Minibinder variants against major sperm protein

The binder covered a patch of β-strands and adjoining loops on major sperm protein from Rhabditida, where aromatic and aliphatic side chains lay among polar and charged ones. It was a 67-residue minibinder that met this surface with two helices.

Target sequence: MAQSVPPGDIATQPGTKIVFNAPYDDKHTYHIKVTNSSARRIGWAFKTTNMKRLGVDPAAGVLDPKENALIAVSCDAFAYGQEDTNNDRVTIEWTNTPDGAAKQFRREWFQGDGMVRRKNLPIEYNP

Starting binder sequence: SGYADLLEEFEFLRENKEQLVKKGFVGSALREAEDVLENMKKAGFPPEEIKEMEEIVEYLKREKAKQ

The predicted pose of the binder on its target:
Amino acid sequence: MAQSVPPGDIATQPGTKIVFNAPYDDKHTYHIKVTNSSARRIGWAFKTTNMKRLGVDPAAGVLDPKENALIAVSCDAFAYGQEDTNNDRVTIEWTNTPDGAAKQFRREWFQGDGMVRRKNLPIEYNP
Amino acid sequence: SGYADLLEEFEFLRENKEQLVKKGFVGSALREAEDVLENMKKAGFPPEEIKEMEEIVEYLKREKAKQ
């Protein structure tokens, strides 16, 4: 029954975008905080536009109401100005967990009929 | 980075430095903090905020040295 209810809100810090700064000749890692601001336990997962250069750690998890997670977002060294980065982003997806489920992430929660919400955090690269 | 972006990064580190250490991110947090401090100096942040950011960097250095 919980998965038939729309998932409530999350909060992210930063709230609107992720910013990387030059030079891009070494790996950069920044951090985001995700908070479950809703009243139900959620399962969450990250996706990126480039899984080979952009890393997310941890990439998935479970959050009780008011709980937060810190996530490392990394960008490997690359030839800035030669790659097309205009649509680079990370996306968090989240859904309510089934009633009675253990507090352990399950990919199948995202593959059923339950509603999945998503939030995009575009990536800006300062020259 | 823009001044507003640097301010947000500074505030994030100020609020979360202990949790970043607790979660095992001390190495990456230190590198982030050193970048933020350097950029804050280039952007001309007030001396009070520069000093505060220097203290965050020193905190993270001490925590990393315990590993």

All structures and effects on binding described here were computed, so they are plausible estimates and not measurements.

At the start, Phe12, Leu20 and Phe25 of the binder gathered around target His31 and Leu70, Glu32 lay against target Tyr30, and Asp5 formed a salt bridge with target Lys17. Each variant was made from the running best, initially this starting design. Residues belong to the binder unless marked as the target's.

1. Tyrosine in place of Phe25, with aspartate in place of Glu32, yielded a binder predicted to grip the target less firmly than the running best. On helix 2, Phe25 had rested on target His31, Leu70 and Ala72, while Glu32 had touched target Tyr30 and hydrogen-bonded to target His31. The variant could not be placed reliably, so neither the added hydroxyl nor the shorter acid could be singled out.

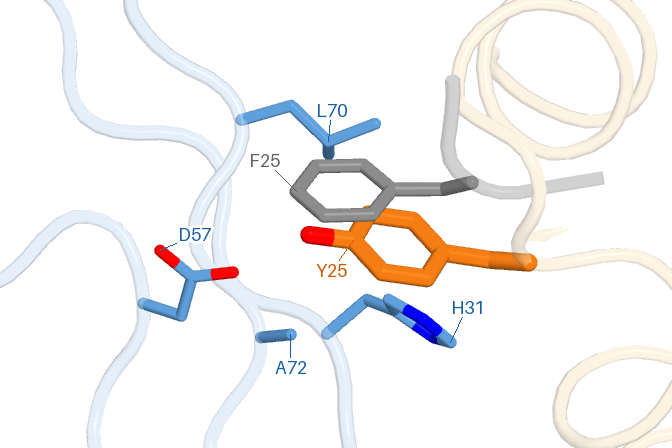
Tyrosine (orange) in place of Phe25 (gray), with target His31, Asp57, Leu70 and Ala72 in blue. Each close-up shows one of several predicted models, with close polar atoms joined by dashes; some don't hold up in repeat predictions, and the text doesn't count them.

2. With tyrosine in place of Lys23, the binder was expected to bind about as before. The lysine, on helix 1, had only grazed target Leu70, and the ring found no lasting contact, suggesting a position at the rim of the interface. The mutation was not kept.

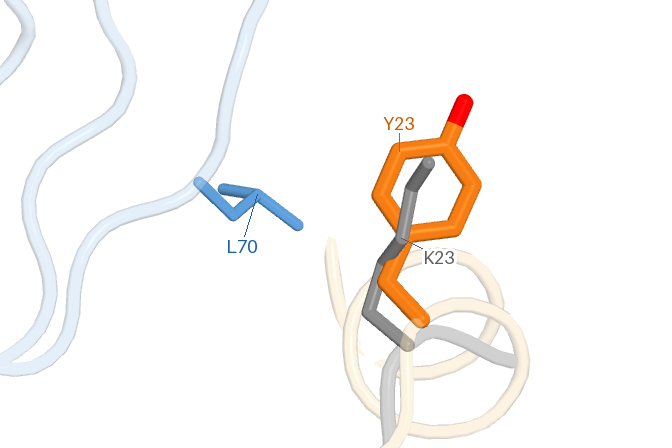
Tyrosine in place of Lys23, with target Leu70.

3. Leucine was entered in place of both Phe25 and Glu32. Predicted affinity for the target: worsened. The pair removed the ring beside target Leu70 and the hydrogen-bonding group facing target His31, and no dependable binding mode emerged. Either loss may have mattered.

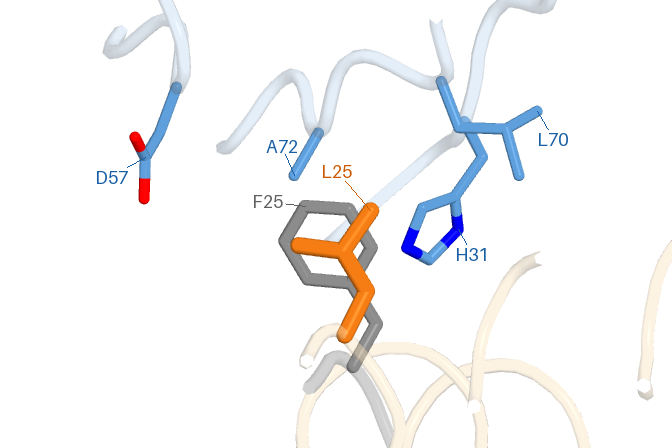
Leucine in place of Phe25, with target His31, Asp57, Leu70 and Ala72.

4. Relative to the running best, methionine in place of both Phe25 and Glu32 weakened the modelled association. The binder's position was again uncertain. Flexible nonpolar chains apparently could not replace the combination of ring and polar group around target His31.

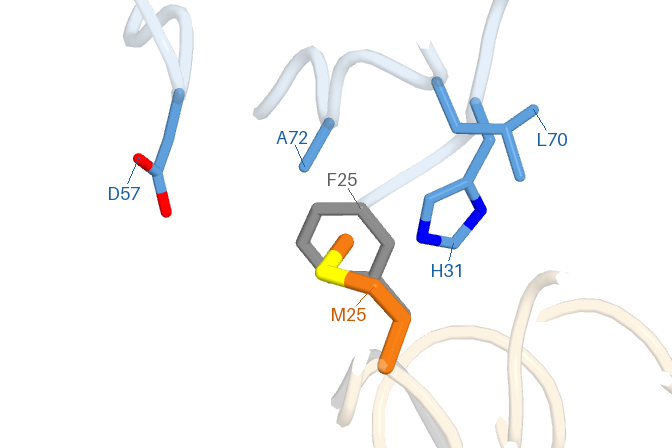
Methionine in place of Phe25, overlaid on the earlier design's pose, with target His31, Asp57, Leu70 and Ala72.

5. Aspartate in place of Glu15, with tyrosine in place of Phe25, gave a binder computed to hold the target less firmly. Glu15 had hydrogen-bonded from helix 1 to target Gln13. A shorter acid might fall short of that partner, but with no trustworthy arrangement to inspect, the tyrosine was equally suspect.

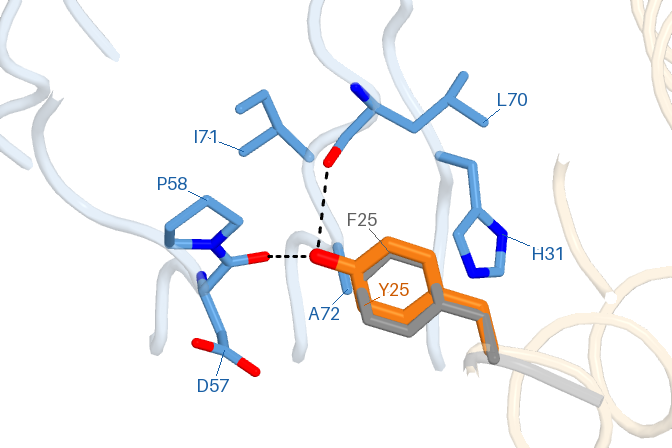
Tyrosine in place of Phe25, with target His31, Asp57, Pro58, Leu70, Ile71 and Ala72.

6. With isoleucine in place of Gln19 and tyrosine in place of Leu20, the binder was predicted to bind less avidly. Both original helix 1 residues had leaned on target Leu70, with Gln19 also hydrogen-bonding to target Asn68 and Leu20 touching target His31. The new contacts could not be established, though crowding by the larger ring was one possible cause.

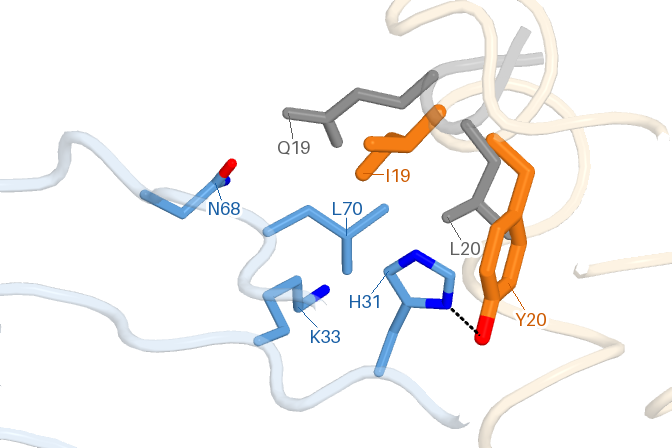
Isoleucine in place of Gln19 and tyrosine in place of Leu20, with target His31, Lys33, Asn68 and Leu70.

7. Glutamate was entered in place of both Arg14 and Asn39. Predicted affinity: improved. Position 14 had no stable target contact either way, whereas Glu39 on helix 2 settled against target Asn21, which the shorter asparagine had only brushed. Elsewhere, Glu15 gained a salt bridge to target Lys33, and Arg31 gained one to target Asp26 plus a hydrogen bond to target His28. Longer reach or altered charge may have helped. This variant became the running best.

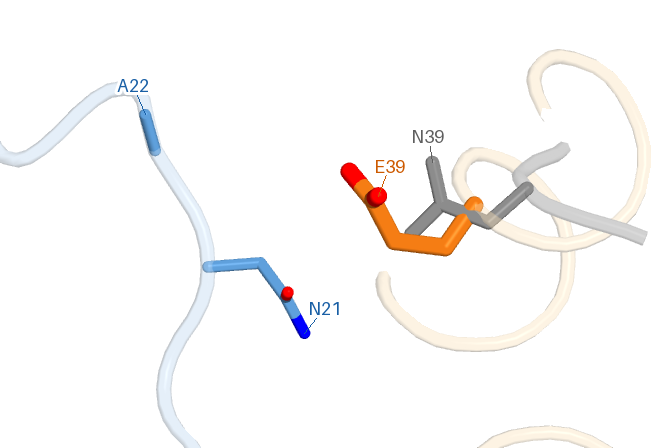
Glutamate in place of Asn39, with target Asn21 and Ala22.

8. Relative to the running best, histidine in place of Glu32 and glutamine in place of Glu39 strengthened the computed association. His32 retained the contact with target Tyr30 and the hydrogen bonds to the backbone and side chain of target His31, and also packed against the latter. Gln39 stayed on target Asn21. Asp35 and Val36 closed onto target Tyr30, while Phe25 left target His31 and Arg31 lost its recent bonds. An imidazole plausibly suited this aromatic patch, though its effect was not isolated. Both mutations were carried forward.

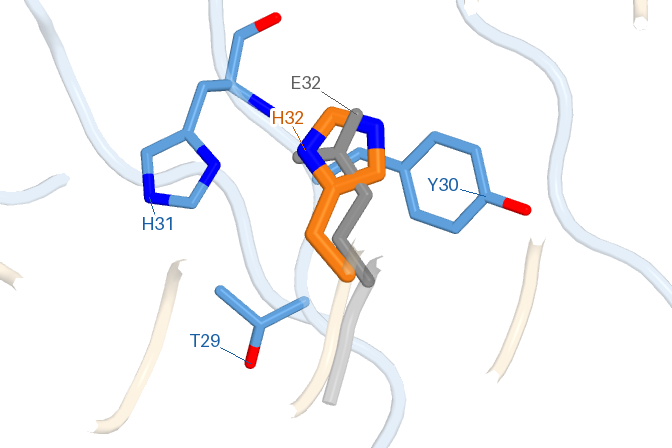
Histidine in place of Glu32, with target Thr29, Tyr30 and His31.

9. Phenylalanine in place of Leu20, with glutamate in place of His32, yielded a binder predicted to grip far less firmly. Phe20 touched target His31 and Leu70 as leucine had. Glu32 kept the hydrogen bonds but no longer packed against target His31, and Ser28 came away from target Thr29. Losing the imidazole was a likely cost, although extra bulk at position 20 could have contributed.

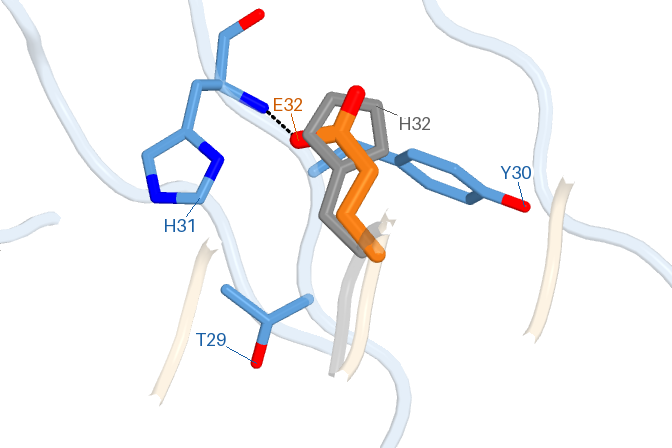
Glutamate in place of His32, with target Thr29, Tyr30 and His31.

10. With valine in place of Gln19 and alanine in place of Asp35, the binder was expected to bind less avidly. Valine still reached target Leu70 but could not hydrogen-bond to target Asn68. On helix 2, alanine traded a hydrogen bond to target His28 and contact with target Tyr30 for contact with target Asn21. New hydrogen bonds from Glu8 and Glu15 apparently did not make up the difference.

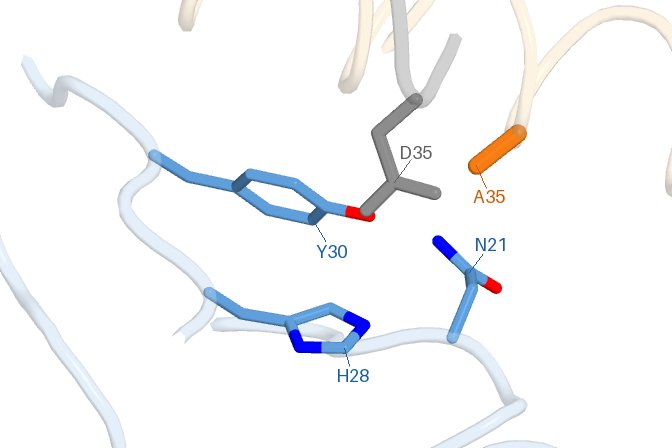
Alanine in place of Asp35, with target Asn21, His28 and Tyr30.

11. Glutamate was entered in place of Val36. Modelled affinity: worsened. The valine had sat against target Tyr30, whereas glutamate found no steady partner. Phe12 also left target Leu70, though Arg31 regained its salt bridge to target Asp26. This single mutation suggested that a small nonpolar group suited the space beside the tyrosine ring better than a charge.

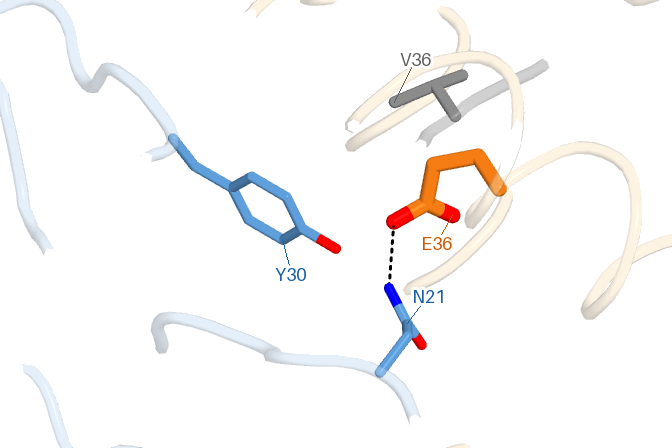
Glutamate in place of Val36, with target Asn21 and Tyr30.

12. Relative to the running best, threonine in place of Gln19 and glutamine in place of Ala29 left the predicted association essentially unaltered. Thr19 stayed on target Leu70 without the bond to target Asn68. Gln29 reached from helix 2 to hydrogen-bond with target His31, which alanine had scarcely met, while Ser28 lost its own bond to that residue. Gains and losses may have cancelled, and neither mutation was kept.

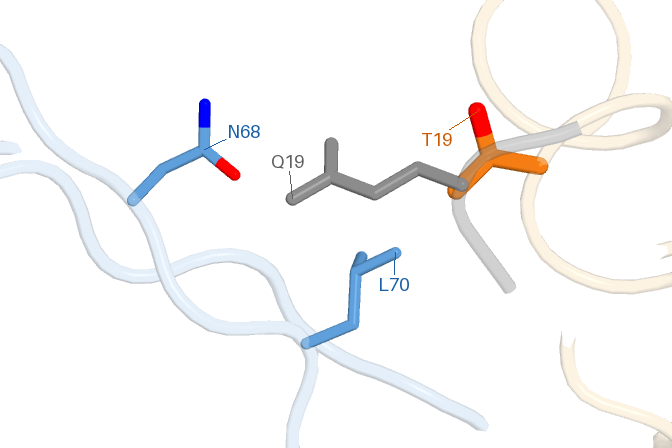
Threonine in place of Gln19, with target Asn68 and Leu70.

13. Lysine in place of Ala43 produced a binder computed to grip more firmly than the running best. Neither side chain made lasting contact with the target from this site on helix 2. On helix 1, Asp5 packed against target Lys17, Glu8 bonded to the backbone of target Gly15, and Glu9 moved from target Tyr30 to target Val19, while Phe12 lost target Lys33 and Leu70. These distant shifts did not clearly explain the gain. Lys43 was carried forward.

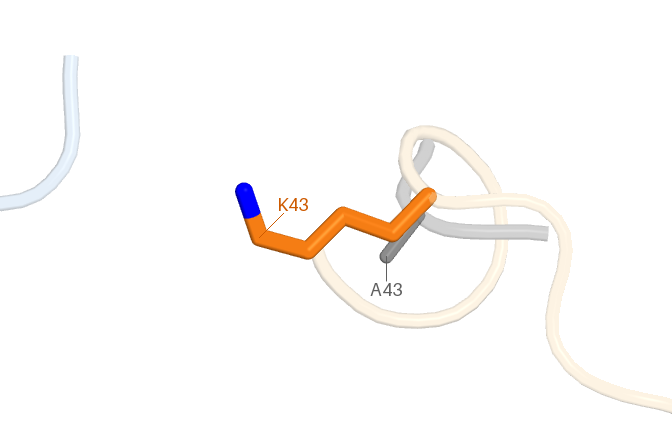
Lysine in place of Ala43, with the old binder overlaid on the new pose and no target residue near enough to draw.

14. With isoleucine in place of Phe25, the binder was expected to bind much as before. In the running best, the ring touched target His31 and Leu70, and isoleucine kept only the former. An aromatic side chain therefore seemed dispensable here, at least in this background. Phe25 stayed.

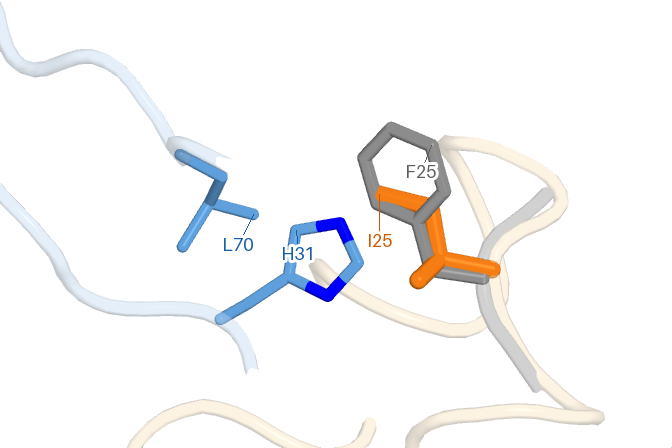
Isoleucine in place of Phe25, with target His31 and Leu70.

15. Serine was entered in place of Arg31, and lysine in place of Glu38. Predicted affinity: improved. Serine gave up the arginine's salt bridge to target Asp26 and its hydrogen bond and packing with target His28. Lys38, also on helix 2, only skimmed target Pro23, where glutamate had made no steady contact, and Glu9 left target Val19. The contacts did not account for the improvement. Both mutations joined the running best.

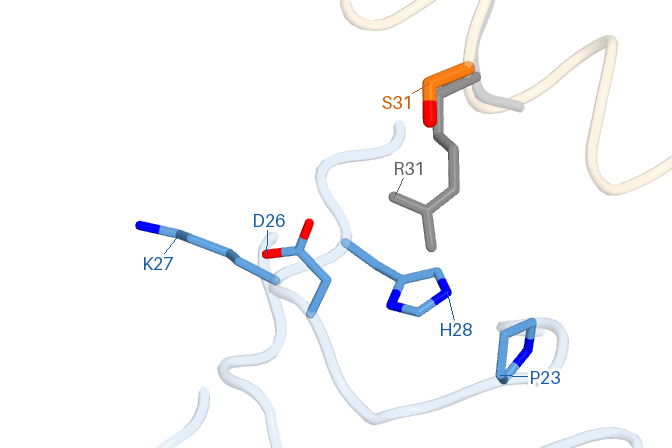
Serine in place of Arg31, with target Pro23, Asp26, Lys27 and His28.

16. Relative to the running best, phenylalanine in place of Leu20 and valine in place of His32 greatly weakened the modelled association. Leu20 had lain on target His31 and Leu70, and His32 on target Tyr30, but the variant had no reliable placement. Valine is short and β-branched, so it may have served both the contact and the helix poorly. Its effect could not be separated from that of Phe20.

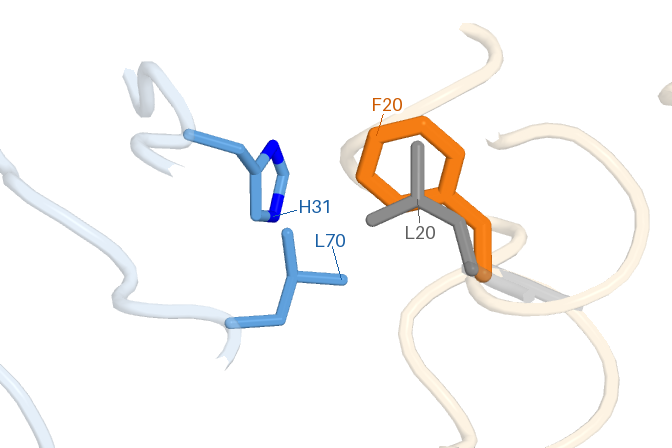
Phenylalanine in place of Leu20, with target His31 and Leu70.

17. Aspartate in place of Glu9, with phenylalanine in place of Gln39, yielded a binder predicted to hold far less firmly. The shorter acid lost the hydrogen bond to target Asn21 and merely brushed target Val19. Phe39 still lay against target Asn21 and Asn126 but could not reproduce the glutamine's hydrogen bond to the backbone of target Pro127. The lost polar links probably outweighed a new bond from Lys38 to the backbone of target Ala22.

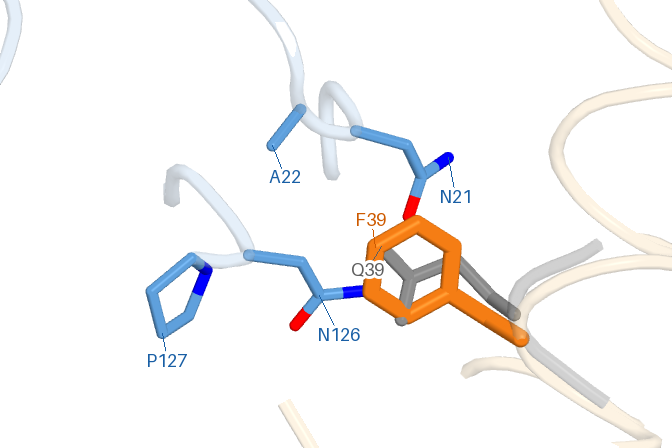
Phenylalanine in place of Gln39, with target Asn21, Ala22, Asn126 and Pro127.

18. With glutamate in place of His32 and glutamine in place of Glu34, the binder was expected to bind far less avidly. Position 34 had no stable target contact before or after, which pointed toward position 32 without proving it responsible. Glu32 kept target Tyr30 and even made hydrogen bonds to target His31 that His32 by then lacked. However, Asp5 left target Val19, and Glu8 and Glu9 lost their bonds to target Gly15 and Asn21, suggesting that helix 1 sat less favorably.

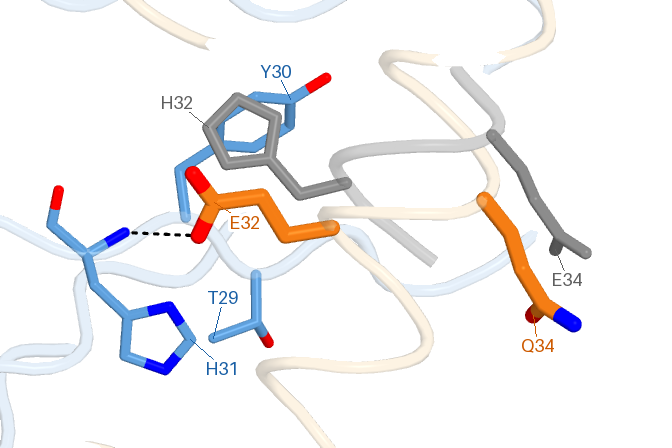
Glutamate in place of His32 and glutamine in place of Glu34, with target Thr29, Tyr30 and His31.

The best design overall was variant 15, predicted to bind far better than the start and with a confidently modelled interface. It carried glutamate in place of Arg14, serine in place of Arg31, histidine in place of Glu32, lysine in place of Glu38, glutamine in place of Asn39 and lysine in place of Ala43.

Final binder sequence: SGYADLLEEFEFLEENKEQLVKKGFVGSALSHAEDVLKQMKKKGFPPEEIKEMEEIVEYLKREKAKQ

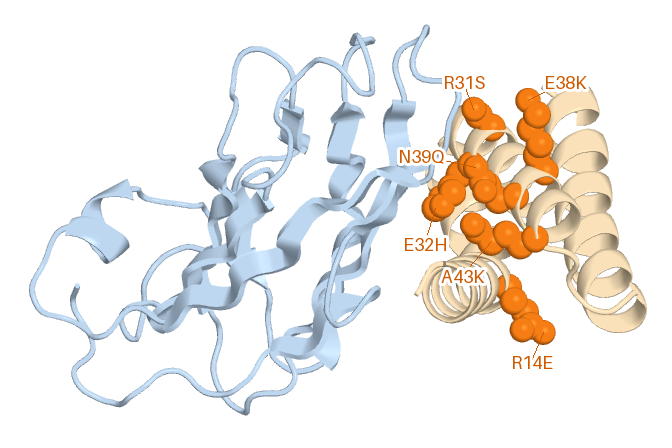
The final complex, with the target pale blue, the binder pale orange and side chains that differ from the start as orange spheres.

The predictions favored a nonpolar center over target His31, Ile32 and Leu70, supplied by Phe12, Leu20 and Phe25, with isoleucine tolerated at position 25. Beside target Tyr30 they favored histidine at position 32 and a small nonpolar residue at 36. Polar side chains with enough reach lined the edges: Asp5 paired with target Lys17, Glu9 with target Asn21, Glu15 and Asn16 with target Gln13, Gln19 with target Asn68, Asp35 with target Tyr30, and Gln39 with the backbone of target Pro127. Glu14, Ser31, Lys38 and Lys43 came with predicted gains despite little or no direct contact.

The predictions argued against glutamate at position 36. On the evidence of paired mutations only, they also disfavored glutamate or valine in place of His32, aromatic rings at position 20, and removing the hydrogen bonds of Glu9 and Gln39 or of Gln19 and Asp35. An extra hydrogen bond or salt bridge was not in itself a dependable sign of stronger predicted binding.